The surface that this binder covers on its target, a DUF3791 domain-containing protein from Bacteroidales, is made of three pieces: a short loop near the start of the chain, the helix that follows it, and a second, more distant stretch where a loop runs into another helix. The first helix offers a mixture of aromatic, aliphatic, polar and charged side chains, and the second stretch is mostly polar, with a leucine, a tyrosine and a proline among its residues. The binder was a minibinder of 81 residues that met this surface chiefly with the strands of a small sheet. Nothing here was tested at the bench: the structures are computed, and each effect on binding is a model's prediction.

The target sequence was: MKITKRQLDFIINSDVEELVSMLQKKCQMPLAAAFDHVYNSKTYQSLLNVRTGLYLQSPEYIYPYLKEELKQLDAIGL
The starting binder sequence was: GLSEKRMEEIQKALNKAAEERKKELGTDDEVDVVVKQMAGGKIKLFVAIGENLREILVKISEVENKSDEELVEFFMALLRQ

Folding the sequences together gives this model.
Amino acid sequence: MKITKRQLDFIINSDVEELVSMLQKKCQMPLAAAFDHVYNSKTYQSLLNVRTGLYLQSPEYIYPYLKEELKQLDAIGL
Amino acid sequence: GLSEKRMEEIQKALNKAAEERKKELGTDDEVDVVVKQMAGGKIKLFVAIGENLREILVKISEVENKSDEELVEFFMALLRQ
């Protein structure tokens, strides 16, 4: 599927909002921390890479990747 | 969820509706559409006509049995709201 930069940005912004909401609800993460986690994640880099196709998946499909990253950060830093 | 083929059909119908809506608005602006599958038996419609950006959440039950012509009409009604 061919996608424009404009379409991709539009979808990714929507995904980020949903993923932030999920982090707040499921992990009790404060808003600023949730945004920081998403934007600094490998998952976000995969969303930007159209070859992964991840941007087309539901937030529920994407979220486990973010949660796994959070678990790994906790295991190292805590 | 909807098959990949059905998602493509829905996206084509949404594009046709957005192009018709563009004509109704009397603009030369670029049209971009994407349909994305969501949890809970829903899809999200992303429609851009120039700087006008719309996100519309729709139940799969509202689209899954519609013909191409019915889909265009359904999407036109949503875009006029």

In the starting model, the binder's first strand ran past both the first helix and the more distant stretch of the target. Its Asp32 formed a salt bridge with target Arg6, and its Lys36 formed one with target Asp15 while also hydrogen-bonding to the backbone of target Tyr55 and Gln57. On the second and third strands, binder Phe46, Leu53 and Glu55 all lay against target Phe10. Substitutions were then made one at a time, each on the working design, meaning the best design so far.

The first step was A39V. Binder Ala39, on the first strand, packed against target Glu60. Binding of the target by this binder after A39V was predicted to remain comparable, and the working design was kept. Val39 made the same contact, and binder Lys44 gained a salt bridge with target Glu18. The added bulk probably found little new surface to cover.

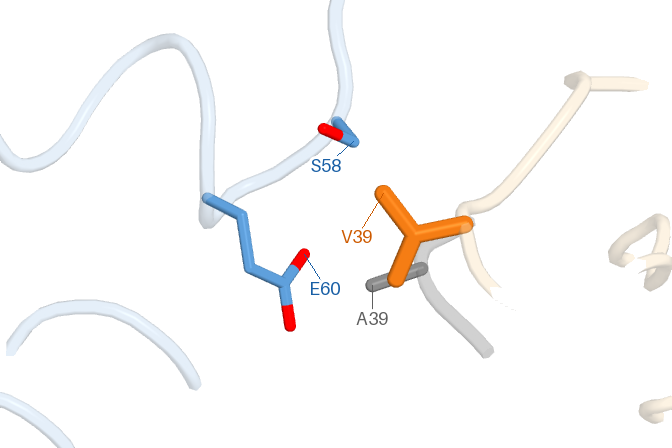
Close-up of A39V near target Ser58 and Glu60, with the old side chain in gray, the new one in orange and the target's residues in blue. These views use one predicted model apiece and draw its polar contacts as dashes; some don't hold up in repeat predictions, and the text doesn't count them.

The next step was D32E, on the same strand. Asp32 paired with target Arg6 and packed against target Gln7. The thing to know about D32E is that it was predicted to strengthen the interaction with the target, and it was carried forward. Glu32 gave up the salt bridge but hydrogen-bonded to target Thr4, including its backbone, and packed against Ile3, Thr4 and Gln7. Lys44 also gained a salt bridge with Glu18. The likely reason is length: glutamate carries the same charge on a longer side chain, which could reach the loop.

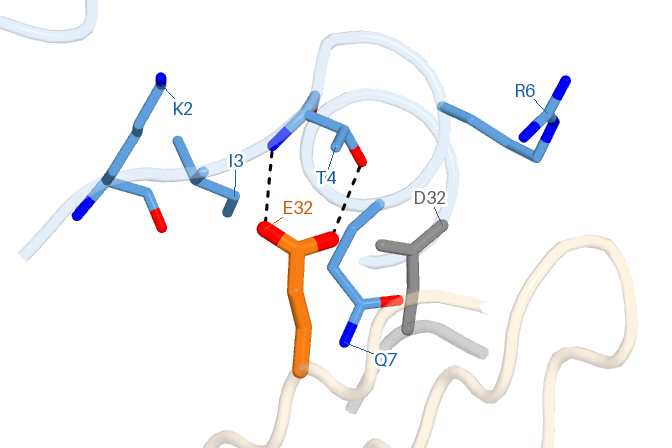
Close-up of D32E beside target Lys2, Ile3, Thr4, Arg6 and Gln7.

E55F followed, on the third strand. Glu55 packed against target Phe10 and hydrogen-bonded to target Ser14. As for E55F on this binder, it was predicted to bind the target far more loosely, and it was dropped. The model settled on no dependable placement for the variant, so its contacts cannot be read. Phenylalanine is bulkier and cannot replace glutamate's charge or hydrogen bond, which may be why the site did not accept it.

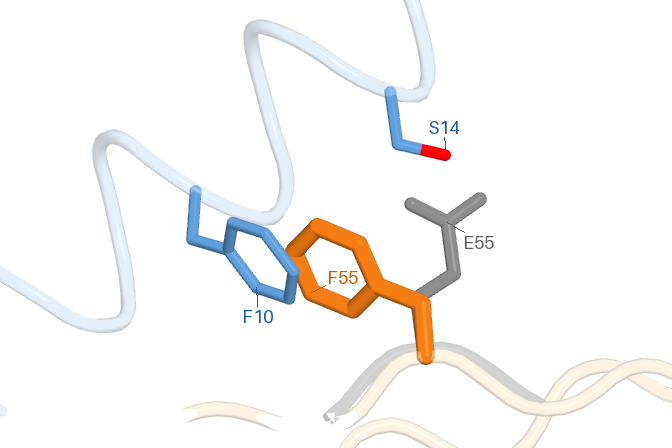
Close-up of E55F, laid onto the earlier design's pose, with target Phe10 and Ser14.

V34S came next. Binder Val34, in the middle of the first strand, packed against target Ile11. In the V34S variant, the interaction with the target was predicted to be preserved, and the working design stayed as it was. The binder shifted in its modelled pose: Ser34 lay against Gln7 and Phe10, while Lys36 lost its packing on Leu56 and Met38 moved from Pro59 to Ser14. Serine is smaller and more polar than valine, so losing the contact with Ile11 is unsurprising; the other changes may have offset it.

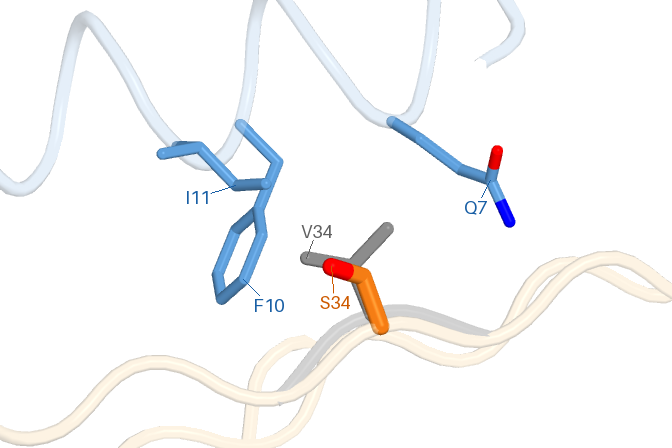
Close-up of V34S, with the old binder laid onto the new pose, near target Gln7, Phe10 and Ile11.

The following step was Q37P. Binder Gln37 made only slight contact with target Ser58 and Pro59. Q37P, when placed in the working design, was predicted to shift binding to the target favorably, and it was kept. Pro37 packed more firmly against Ser58. A compact, rigid side chain may suit this spot better than a flexible polar one that formed no hydrogen bond there.

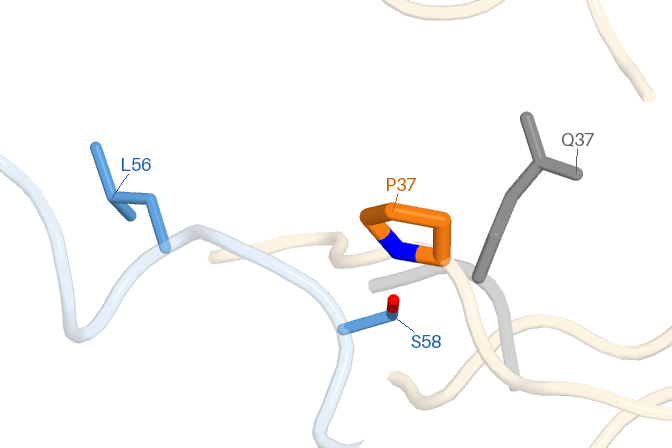
Close-up of Q37P with target Leu56 and Ser58.

E32D then restored the starting residue at position 32, now alongside Pro37. Glu32 packed against Ile3, Thr4 and Gln7 and hydrogen-bonded to Thr4. Against the working design, E32D was predicted to leave the binder a poorer one, and Glu32 was retained. Asp32 kept only marginal contact with target Met1, Lys2, Ile3 and Gln7. The shorter side chain probably no longer reached Thr4, in keeping with the earlier exchange in the other direction.

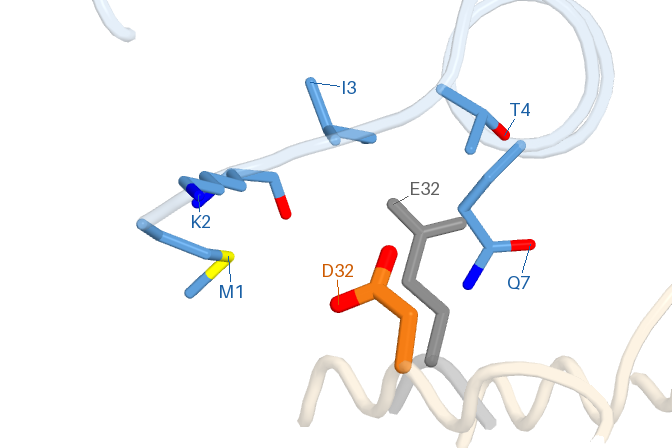
Close-up of E32D among target Met1, Lys2, Ile3, Thr4 and Gln7.

V34S was tried again, this time with Pro37 present. Val34 still packed against Ile11. Binding of the target by this binder after V34S was predicted to deteriorate severely, and Val34 stayed. The pose shifted once more, and Ser34 again lay against Gln7 and Phe10. Glu32 gained a salt bridge with Arg6 but lost its hydrogen bond to the backbone of Thr4, and Lys36 lost its packing on Leu56. The loss of valine's greasy bulk is a plausible cause, though the contacts do not show why the penalty was so much larger than before.

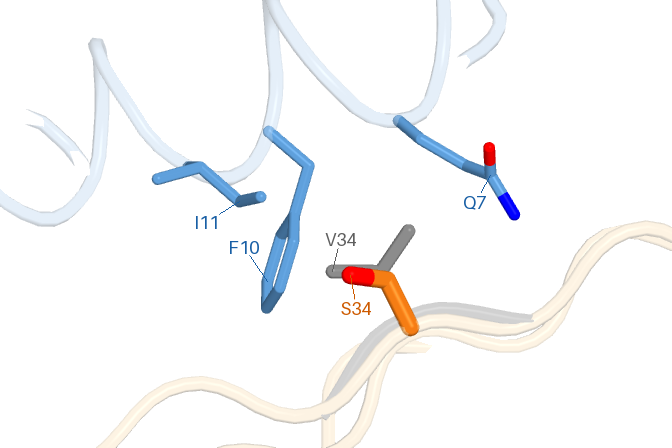
Close-up of V34S in the design carrying Pro37, with the old binder laid onto the new pose, near target Gln7, Phe10 and Ile11.

The next step was E55Q, back at position 55, where Glu55 touched Phe10 and Ser14. The thing to know about E55Q is that it was predicted to weaken the interaction with the target, so glutamate was kept. Gln55 preserved both local contacts, yet Glu32 lost its hydrogen bonds to Thr4. Only the negative charge was removed, which suggests that the charge matters, although the contacts at position 55 do not say how.

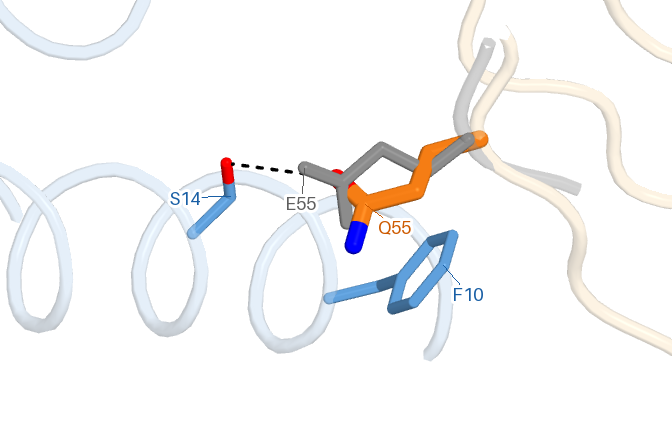
Close-up of E55Q with target Phe10 and Ser14.

F46S changed the second strand. Binder Phe46 packed against target Phe10, Ile11 and Ser14, and its backbone hydrogen-bonded to Gln7. Regarding F46S on this binder, it was predicted to bind the target far more loosely, and it was not adopted. The model again gave no dependable placement. Serine is small and polar, so it probably could not replace the broad aromatic contact.

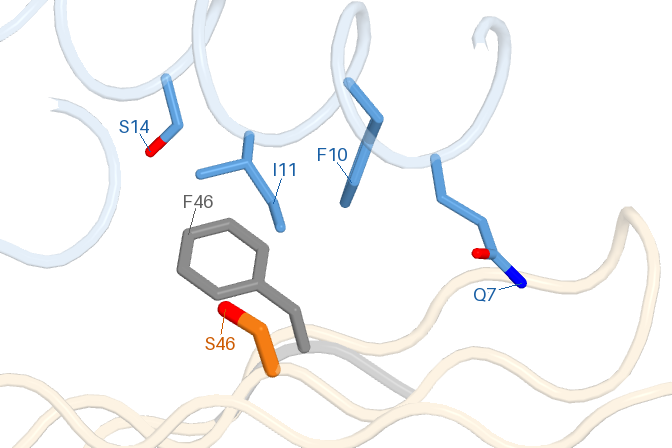
Close-up of F46S near target Gln7, Phe10, Ile11 and Ser14.

V34T returned to position 34, where Val34 packed against Ile11. In the V34T variant, the interaction with the target was predicted to be strengthened, and Thr34 entered the working design. It kept the packing on Ile11, added packing on Gln7 and hydrogen-bonded to Gln7. Elsewhere, Glu32 gained a salt bridge with Arg6 and Ala48 came to pack on Arg6, while Lys44 lost a hydrogen bond to Ser14. Threonine is close to valine in size but carries a hydroxyl, so it could probably satisfy a polar neighbor without giving up the greasy one, as serine had.

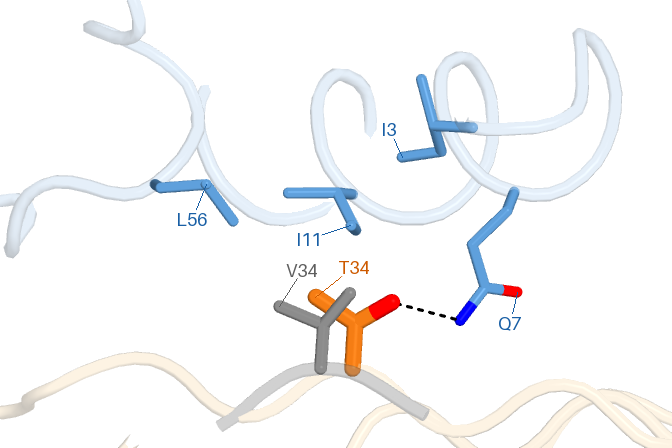
Close-up of V34T with target Ile3, Gln7, Ile11 and Leu56.

N52P was made at the start of the third strand, where binder Asn52 had no steady contact with the target. N52P, when placed in the working design, was predicted to shift binding to the target very unfavorably, and it was rejected. Pro52 made no steady contact either, but Glu32 lost its salt bridge with Arg6 and Ala48 its packing there. Proline restricts the backbone, so the harm may have come through the binder's own shape.

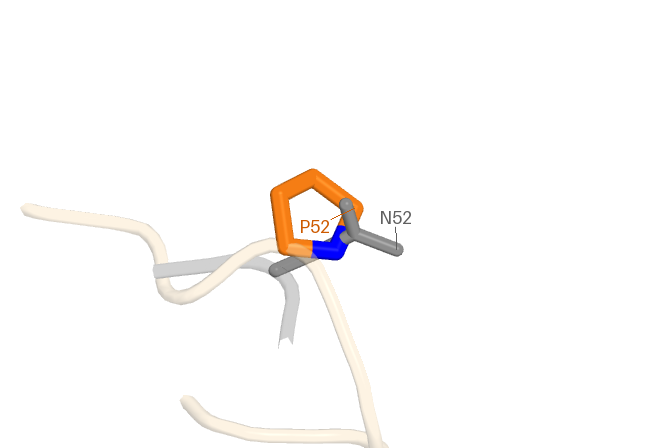
Close-up of N52P, where no target residue is close enough to be drawn.

E32H tested a different chemistry at position 32. Glu32 now hydrogen-bonded to Thr4, packed on Thr4 and Gln7, and formed a salt bridge with Arg6. Against the working design, E32H was predicted to leave the binder a far poorer one, and it was dropped. His32 packed only on Met1 and Gln7, and Thr34 lost its hydrogen bond to Gln7. Histidine lacks glutamate's negative charge, so it probably could not replace the pairing with Arg6.

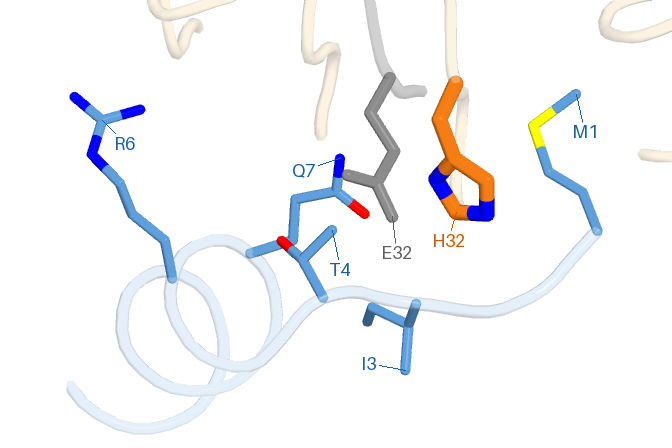
Close-up of E32H among target Met1, Ile3, Thr4, Arg6 and Gln7.

A48G followed on the second strand, where binder Ala48 packed on Arg6. Binding of the target by this binder after A48G was predicted to remain comparable, and alanine stayed. Gly48 grazed Gln7, and the salt bridge between Glu32 and Arg6 was lost, while Lys44 gained a hydrogen bond to Ser14. Removing one methyl group probably cost little contact.

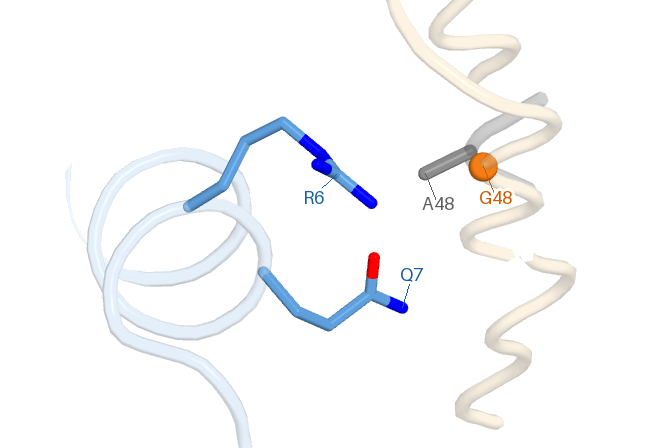
Close-up of A48G with target Arg6 and Gln7.

V33A trimmed binder Val33, which made only slight contact with Gln7. The thing to know about V33A is that it was predicted to leave the interaction with the target alone, and the working design did not change. Ala33 touched Gln7 just as lightly. With so little contact to lose, the smaller side chain probably mattered little.

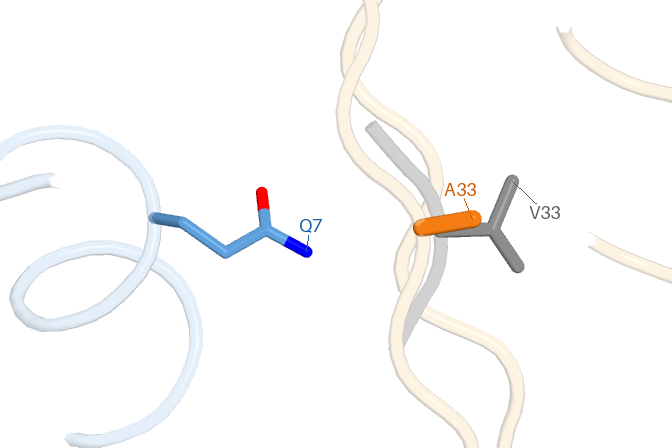
Close-up of V33A beside target Gln7.

A48K placed a long, charged side chain where Ala48 had packed on Arg6. As for A48K on this binder, it was predicted to bind the target more loosely, and it was not kept. Lys48 packed on Arg6 and Gln7, but Glu32 lost its salt bridge with Arg6, and Glu51 formed one instead. Lysine and arginine are both positively charged, so repulsion is a likely part of the cost.

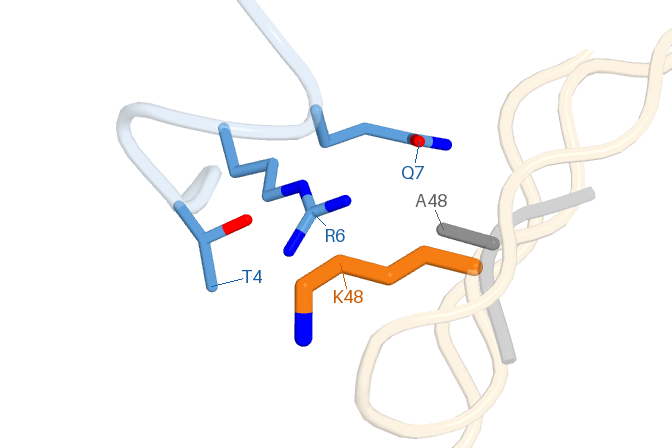
Close-up of A48K with target Thr4, Arg6 and Gln7.

L53V shortened binder Leu53, on the third strand, which packed on Arg6 and Phe10. In the L53V variant, the interaction with the target was predicted to be greatly weakened, and leucine was retained. Val53 still packed on both residues, but Glu32 lost its contacts with Thr4. Valine's smaller side chain may fill the site less well, though the surviving local contacts do not fully explain so large an effect.

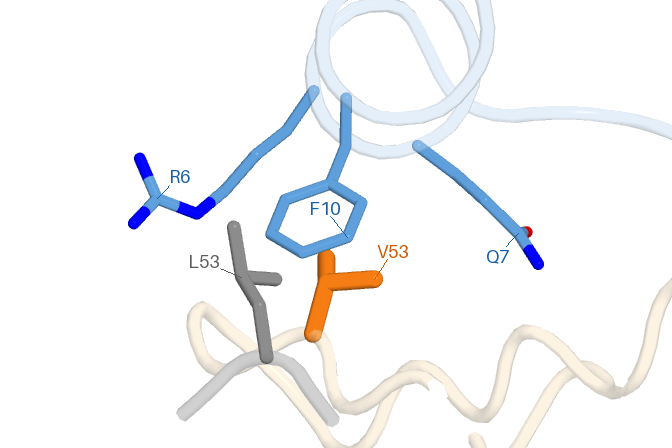
Close-up of L53V with target Arg6, Gln7 and Phe10.

E30Y changed a loop residue, binder Glu30, that only skimmed Arg6. E30Y, when placed in the working design, was predicted to leave binding to the target where it was, and it was not carried forward. Tyr30 packed on Arg6 and hydrogen-bonded to it, but Glu32 lost its salt bridge with the same arginine, and Pro37 and Ala48 lost their packing. The new contacts probably did no more than offset those losses.

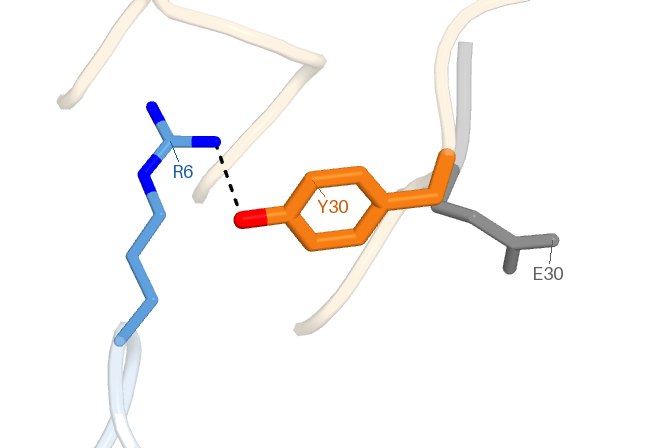
Close-up of E30Y beside target Arg6.

The best design overall was therefore the one carrying D32E, Q37P and V34T, and it was predicted to bind far better than the starting binder.

The final binder sequence was: GLSEKRMEEIQKALNKAAEERKKELGTDDEVEVTVKPMAGGKIKLFVAIGENLREILVKISEVENKSDEELVEFFMALLRQ

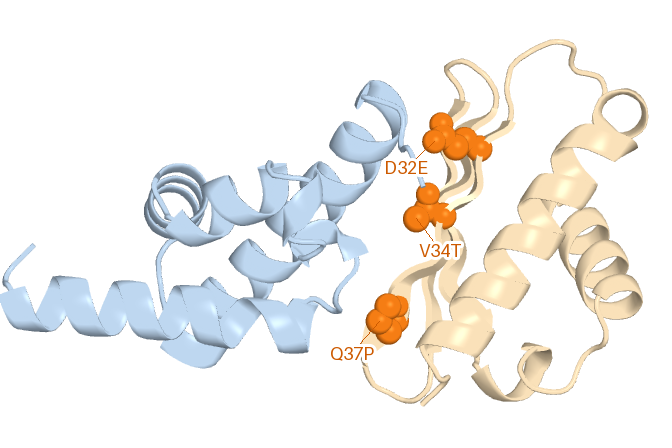
The whole final complex, with the target in pale blue, the binder in pale orange, and the side chains that differ from the start as orange spheres.

Taken together, the predictions favor a binder that reads this surface with distinct chemistry at each position. Position 32 calls for a long, negatively charged side chain that can reach Thr4 and Arg6; aspartate and histidine both fared worse than glutamate. Position 34, between Gln7 and Ile11, favors threonine, which is partly greasy and partly polar, whereas serine ranged from neutral to strongly harmful depending on the design around it. At position 37, proline was preferred to glutamine, the only comparison made there.

Around Phe10, the predictions favor keeping phenylalanine at position 46, leucine at 53 and glutamate at 55; every replacement tried at these three positions was expected to weaken binding. Position 48 should stay small, since glycine matched alanine but lysine, set beside Arg6, did not. Positions 30, 33 and 39 tolerated the single change tried at each, so they seem less promising places to seek gains. Proline at position 52 is best avoided, even though that residue does not touch the target. Lys36 and Lys44 face target acids in the final model, but neither was varied, so their importance remains an inference from contacts alone.